The surface this antibody Fv covers is mostly helical, with some adjoining loop, and rich in charged and polar side chains. It belongs to a DUF2383 domain-containing protein from Eubacteriales.

Target sequence: MEDSEALLRFIHKNAAMGVGTLPQALSLPQSRAMTSALQDQLREYRSIAARSQSYAKEKGLHLKGPGSAALTMSGMMLRAQTALDPSTSKLAEMMIQGSTMGTVEMTRRLHQLSDQSDPELVSLGRQLLQTEEQNIQQMKRFL

Starting design: VH: EVQLQQSGPELVKPGASVKMSCKASGYTFTFFMMHWVKQKPGQGLEWIGYIQMFRGTPKYNEKFKGKATLTSDKSSSTAYMELSSLTSEDSAVYYCARSLFFKYWGQGTLVTVSA VL: DIVMTQSPATLSVTPGDRVSLSCRASQSAKIRLHWYRQKSHESPRLLIKYNSRRESGIPSRFSGSGSGSDFTLSINSVEPEDVGVYYCQNVYSSNYTFGSGTKLEIK

A model of the two together, with the target as the first chain:
């Protein structure tokens, strides 16, 4: 139970961070192709966040999103980096770095917890993992 | 409110196939798995498998691999189960049930395989 | 594979009796266990989730306990509406297994 709750909170936190961060990236000037890619990624993170909330509701749990400080910090870092290098390639690099960190930790948690977690929770974690992996491949095209 | 409406009873011949449906309403269809459960007359419950809706990916009880095929249609919020090569052992009521912890069940589909 | 054995197979009781229904797993594992009741000619109904958590709308006379390989559903004062077949269900490693069932009937 405690491990499953922690896994759920991790999945939701990461998806919700994407939901909070991607609109900030979308407010920056970028190509139509990059804008479309980021919008697709935002839809996926929104879906994962909503699915995790539905799971929490069935379990009687309350999920918190990322703190406002974390979202403010990521926004300030994004604006600072794009002021120094406004290229699409730099934005793609930053997106890849963020998604890679998510992939590593999600993989570790699934390896450790999948057999003892609800199949629905494992499925949700794999959805996040797949989304992060797909996002990395998508962003590589802009490097 | 969550509802699972299953298709009506089927009377079929040995060796044939049958495909039944489970139409879901009252929740976001792609957020939950759909399970299928077999119950022969006067007997207990037997788990067949589930289908994961966001990718349409099934998982089967080993006993039912090759017998049951699980699919879904997101646009109609409907899950399907097809049973192949029917024998009298397949005569049963078949339920759909939604994850998590099978809180919601369909009303059942009676399949009768008669010579 | 984990086999779930329920006992007794049939339990005949008088209204007001306290009863206990047993569900035993073939392995001591970190299984997730749920309890259902099926009344005649109806779909099963979820009673207890995760061993001991009563589902919304289930009367307080129902309680669940146990861990490891031994699980118990208790009804502290049986009512006539409790007639039916009770199933435990294990969930482990993405597999689902129902127990053999216990039929509860009124004398």
């Amino acid at each position: 139970m405690e491990d499953s709750e922690a896994l759920l909170r991790f999945i939701h936190k990461n998806a919700a961070m994407g939901v909070g961060t991607l609109p900030q990236a979308l407010s920056l000037p970028q190509s139509r192709a990059m804008t479309s890619a980021l919008q697709d990624q935002l839809r996926e993170y929104r879906s994962i966040a909503a699915r995790s909330q539905s799971y929490a509701k069935e379990k009687g749990l309350h999920l918190k999103g990322p703190g406002s400080a974390a979202l403010t910090m990521s926004g300030m870092m994004l604006r600072a980096q794009t002021a120094l290098d406004p290229s699409t390639s730099k934005l793609a690099e930053m997106m890849i770095q963020g998604s890679t960190m998510g992939t590593v930790e999600m993989t570790r948690r699934l390896h450790q917890l999948s057999d003892q977690s609800d199949p629905e929770l494992v499925s949700l974690g794999r959805q996040l993992l797949q989304t992060e992996e797909q996002n990395i491949q998508q962003m590589k095209r802009f490097l | 409110e969550v509802q699972l409406q299953q298709s009506g009873p089927e009377l079929v011949k040995p060796g044939a196939s049958v495909k039944m449906s489970c139409k879901a309403s009252g929740y976001t269809f792609t957020f939950f798995m759909m399970h299928w459960v077999k119950q022969k007359p006067g007997q207990g419950l037997e788990w067949i498998g589930y289908i994961q809706m966001f990718r349409g990916t099934p998982k089967y009880n080993e006993k039912f691999k090759g017998k049951a095929t699980l699919t879904s249609d997101k646009s109609s919020s409907t899950a399907y189960m097809e049973l192949s090569s029917l024998t009298s052992e397949d005569s049963a009521v078949y339920y759909c049930a939604r994850s998590l912890f099978f809180k919601y069940w369909g009303q059942g589909t009676l399949v009768t395989v008669s010579a | 594979d984990i086999v779930m054995t329920q006992s007794p197979a049939t339990l005949s009781v008088t209204p007001g009796d306290r009863v206990s229904l047993s569900c035993r797993a073939s392995q001591s594992a970190k299984i997730r266990l749920h309890w259902y009741r099926q009344k005649s000619h109806e779909s099963p109904r979820l009673l207890i989730k995760y061993n001991s958590r009563r589902e919304s709308g289930i009367p307080s006379r129902f309680s669940g306990s146990g861990s490891g390989s031994d699980f118990t559903l208790s009804i502290n004062s049986v009512e006539p509406e409790d007639v039916g077949v009770y199933y435990c269900q294990n969930v482990y490693s993405s597999n689902y297994t129902f127990g053999s069932g216990t039929k509860l009937e009124i004398k």

Binder residues are marked VH or VL and numbered sequentially along each chain, not by an antibody scheme. Every structure and outcome here is a computed prediction, untested by experiment. Each step makes one substitution in the current lead, initially the starting design.

## Step 1: VH H35F

VH His35, in CDR-H1, has no steady contact with the target. True or false: the H35F variant would outperform the current lead in binding.

Result: False; it is predicted to underperform badly, and is dropped. No reliable binding pose emerges. Contacts do not explain this, though histidine may support the surrounding loops.

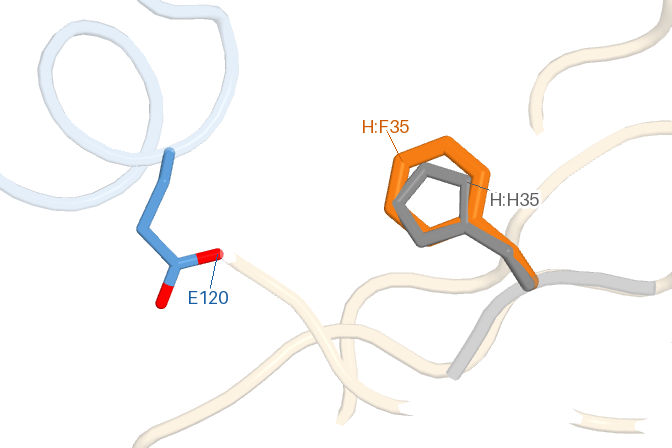
VH H35F near target Glu120, with the old side chain gray, the new one orange and target residues blue. In every panel, a dashed line is a polar contact in that particular model; the discussion ignores those that don't recur across predictions.

## Step 2: VH L100P

VH Leu100, in CDR-H3, rests against target Tyr55, Lys59 and Glu120. Is L100P harmful or helpful to the complex?

Result: Very harmful, by prediction, so leucine stays. The variant finds no convincing placement. Proline probably sacrifices leucine's reach while constraining the loop's backbone.

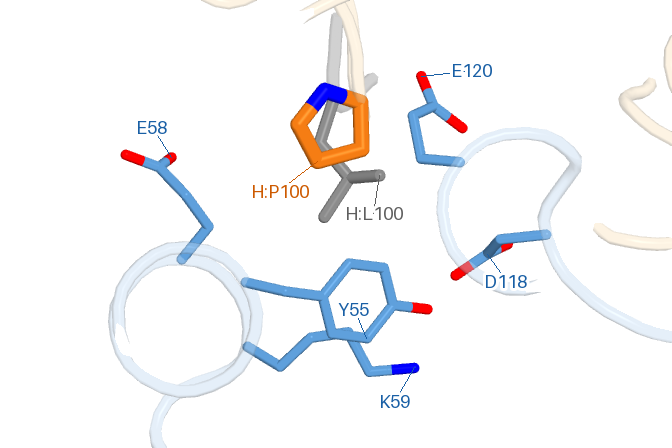
VH L100P laid onto the earlier pose, with target Tyr55, Glu58, Lys59, Asp118 and Glu120.

## Step 3: VL Y50W

VL Tyr50, in CDR-L2, lies against target Lys59 and Asp118, hydrogen-bonding to the latter. Is binding impaired by Y50W?

Result: Yes, predicted binding is severely impaired, and tyrosine stays. Tryptophan touches target Met1 and Lys59 but loses Asp118, while VH Phe32 loses target Glu58. The site may need tyrosine's particular shape and hydroxyl.

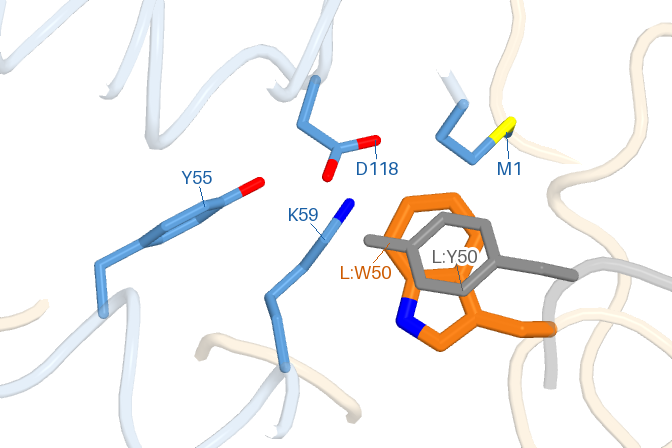
VL Y50W with target Met1, Tyr55, Lys59 and Asp118.

## Step 4: VH R55F

VH Arg55, in CDR-H2, touches target Gln130 and hydrogen-bonds to it. Is the R55F variant likely to gain or lose affinity?

Result: It is predicted to gain affinity and becomes the current lead. Phenylalanine settles against target Ser123 and Arg126. VH Gln52 gains packing against Ser123, and VL Tyr92 against target Gln116. Meanwhile, VH Phe31 loses its backbone hydrogen bond to target Arg51, and VL Arg32 loses target Ser117. A neutral ring plausibly suits the neighbourhood of Arg126 better than another positive charge.

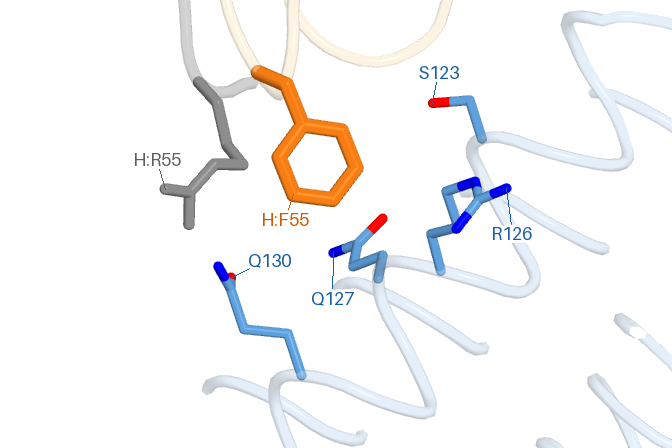
VH R55F with target Ser123, Arg126, Gln127 and Gln130.

## Step 5: VH M33F

VH Met33, in CDR-H1, nestles against target Pro119 and Glu120, with a backbone hydrogen bond to the glutamate. True or false: M33F would bind better than the current lead.

Result: False; predicted binding is far worse, so methionine remains. No dependable pose is found. A rigid ring may not fit where a flexible chain does.

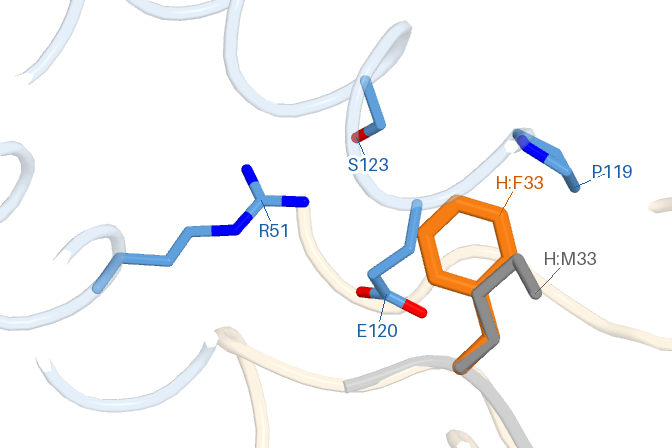
VH M33F laid onto the earlier pose, with target Arg51, Pro119, Glu120 and Ser123.

## Step 6: VH F54Q

VH Phe54, in CDR-H2, leans on target Gln127. Is F54Q harmful or helpful to the complex?

Result: Neither; it is predicted to be roughly neutral and is not kept. Glutamine still meets Gln127, suggesting that this contact needs no ring. Gains at VH Phe31 and Phe32 may offset contacts lost by VH Phe55, VH Leu100 and VL Tyr92.

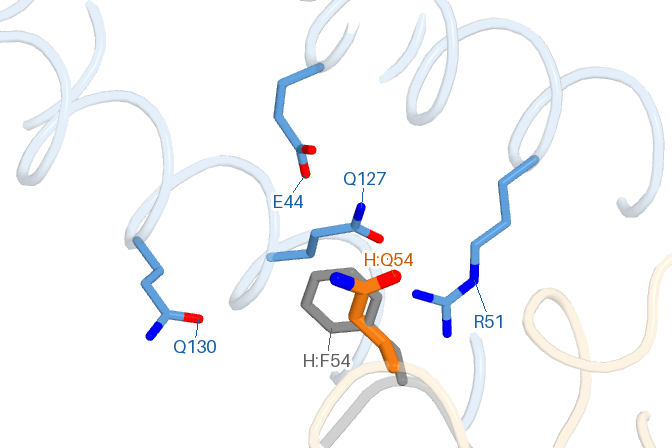
VH F54Q with target Glu44, Arg51, Gln127 and Gln130.

## Step 7: VH L100P

In the current lead, VH Leu100 contacts target Glu58 as well as Tyr55, Lys59 and Glu120. Is binding impaired by L100P in this setting?

Result: Yes, modelled binding is greatly impaired, and leucine stays. As in step 2, no reliable pose appears, suggesting a problem within CDR-H3 that R55F does not relieve.

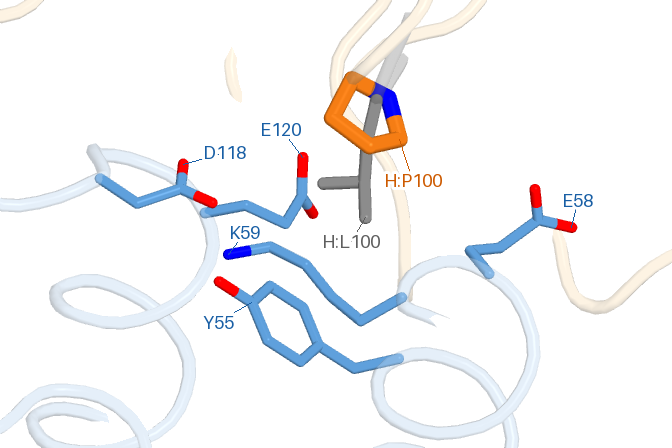
VH L100P laid onto the current lead's pose, with target Tyr55, Glu58, Lys59, Asp118 and Glu120.

## Step 8: VH F101T

VH Phe101, also in CDR-H3, sits against target Glu58. Should we expect F101T to gain or lose affinity?

Result: It is expected to lose affinity and is set aside. Threonine only grazes Glu58. VH Phe32 loses target Ser54 and Glu58, and VL Arg32 loses its hydrogen bond to target Gln116. The small side chain probably covers too little of the helix to steady nearby contacts.

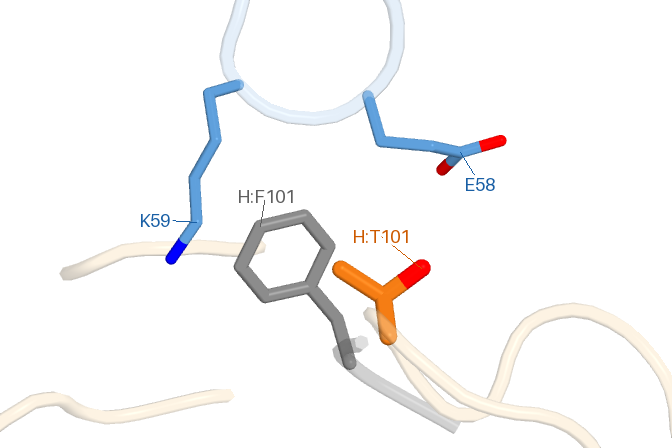
VH F101T with target Glu58 and Lys59.

## Step 9: VL R32Q

VL Arg32, in CDR-L1, hydrogen-bonds to the backbone of target Gln116. True or false: R32Q would outperform the current lead in binding.

Result: False; it is predicted to underperform, so arginine remains. Glutamine merely brushes target Gln116 and Asp118. VH Phe31 regains its backbone bond to target Arg51, but VH Phe32 loses target Glu58. Arginine's length, and its charge near Asp118, may both matter.

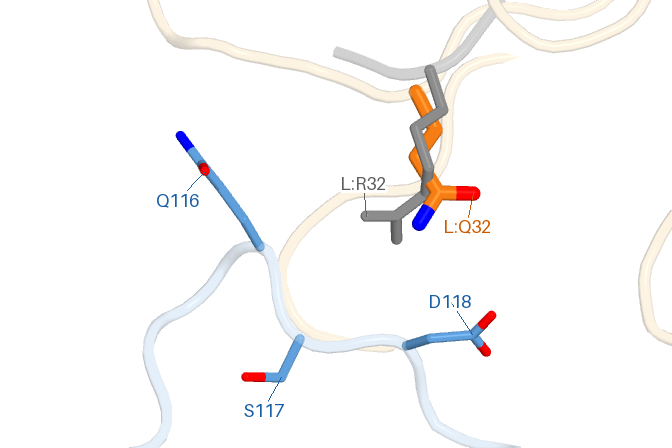
VL R32Q with target Gln116, Ser117 and Asp118.

## Step 10: VL Y50L

VL Tyr50 now lies against target Lys59 and hydrogen-bonds to it. Is Y50L harmful or helpful to the complex?

Result: Strongly harmful in the model, and it is discarded. Leucine scarcely reaches Lys59, and contacts gained by VH Phe31, VL Ser93 and VL Ser94 do not compensate. Together with Y50W, this suggests that hydrophobic bulk cannot replace a well-placed ring bearing a hydroxyl.

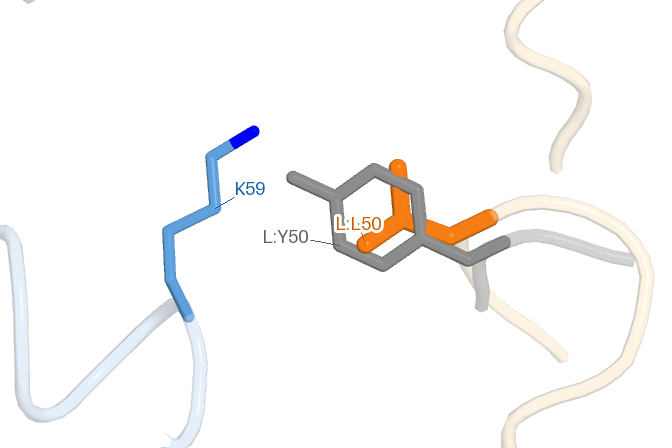
VL Y50L with target Lys59.

## Step 11: VL R53W

VL Arg53, in CDR-L2, donates a hydrogen bond to the backbone of target Lys59. Is binding impaired by R53W?

Result: Yes, predicted binding suffers heavily, and arginine stays. The variant cannot be placed with confidence. Tryptophan is probably too bulky and rigid to reproduce arginine's polar contact.

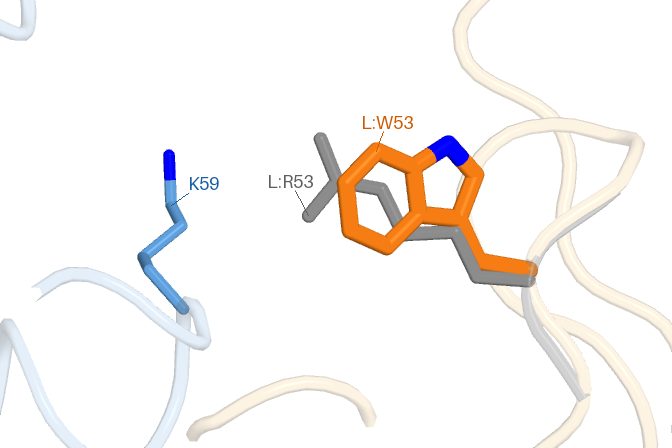
VL R53W laid onto the earlier pose, with target Lys59.

## Step 12: VH F31D

VH Phe31, in CDR-H1, covers target Ala50 and Arg51. Is the F31D variant likely to gain or lose affinity?

Result: A large loss is predicted, so phenylalanine remains. No trustworthy pose results. Aspartate could in principle pair with Arg51, but this patch seems to prefer a broad nonpolar face.

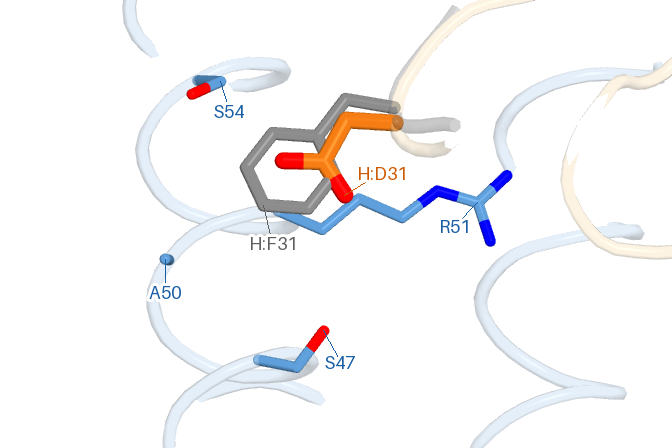
VH F31D laid onto the earlier pose, with target Ser47, Ala50, Arg51 and Ser54.

## Step 13: VH Q52D

VH Gln52, in CDR-H2, touches target Ser123 and hydrogen-bonds to it. True or false: Q52D would bind better than the current lead.

Result: True; it is predicted to bind better and becomes the current lead. Aspartate keeps the hydrogen bond. VH Ser99 gains packing against target Glu120, while VH Met33 loses its backbone bond to that residue. A shorter, charged acceptor may suit the serine hydroxyl better, though the contacts alone do not settle the reason.

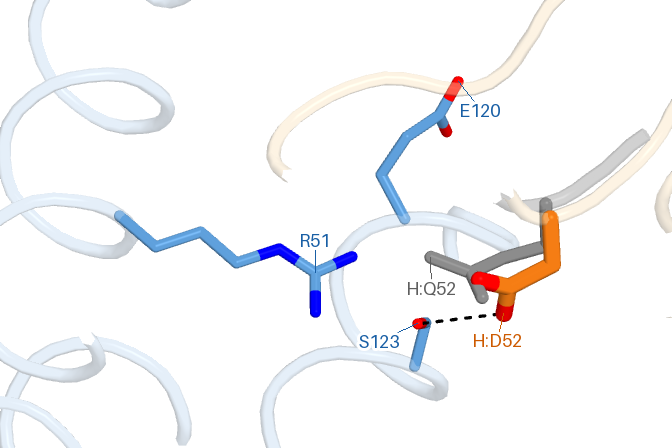
VH Q52D with target Arg51, Glu120 and Ser123.

## Step 14: VL A29I

VL Ala29, in CDR-L1, makes no lasting contact with the target. Is A29I harmful or helpful to the complex?

Result: Neither; the prediction is roughly neutral, and alanine stays. Isoleucine also makes no steady contact, which probably explains the tie despite small shifts at VH Met33, Ser99 and Phe101.

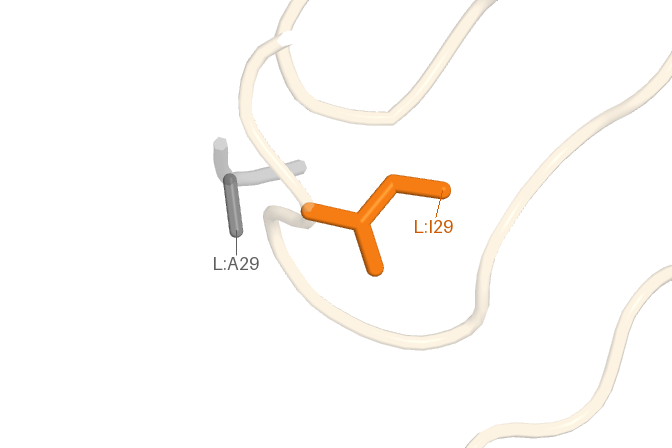
VL A29I, with no target residue close enough to be drawn.

## What this target wants

The best design carries VH R55F and VH Q52D. It is predicted to bind far better than the start, with a confidently modelled interface.

Final design: VH: EVQLQQSGPELVKPGASVKMSCKASGYTFTFFMMHWVKQKPGQGLEWIGYIDMFFGTPKYNEKFKGKATLTSDKSSSTAYMELSSLTSEDSAVYYCARSLFFKYWGQGTLVTVSA VL: DIVMTQSPATLSVTPGDRVSLSCRASQSAKIRLHWYRQKSHESPRLLIKYNSRRESGIPSRFSGSGSGSDFTLSINSVEPEDVGVYYCQNVYSSNYTFGSGTKLEIK

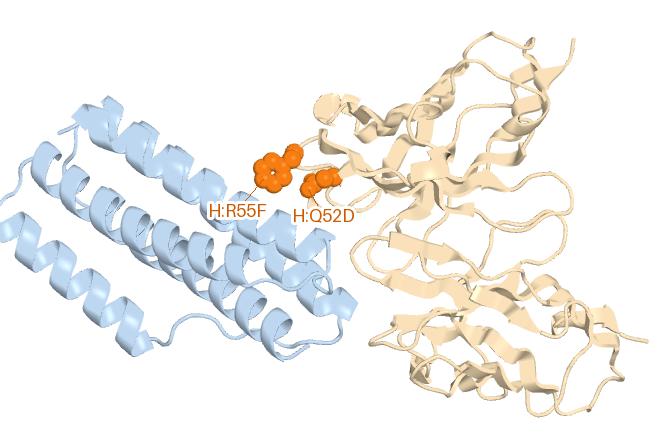
The final complex, with the target pale blue, the binder pale orange and the side chains from VH Q52D and R55F as orange spheres.

The predictions favor an interface carried mainly by VH. Along the target helix that includes Ala50 through Lys59, they favor aromatic rings at VH 31 and 101 and leucine at VH 100. VH Phe32 and a salt bridge from VH Arg98 also engage target Glu58, though neither is varied.

From target Pro119 through Gln127, they favor flexible methionine at VH 33, a short hydrogen-bond acceptor at VH 52 and phenylalanine over arginine at VH 55. VH 54 tolerates either phenylalanine or glutamine.

In VL, they favor Tyr50 against target Lys59. They also favor keeping VL Arg32 and Arg53, although neither holds a steady contact in the final model.

The predictions argue against proline at VH 100, phenylalanine at VH 33 or 35, tryptophan at VL 50 or 53, leucine at VL 50, and small polar replacements for the rings at VH 31 and 101.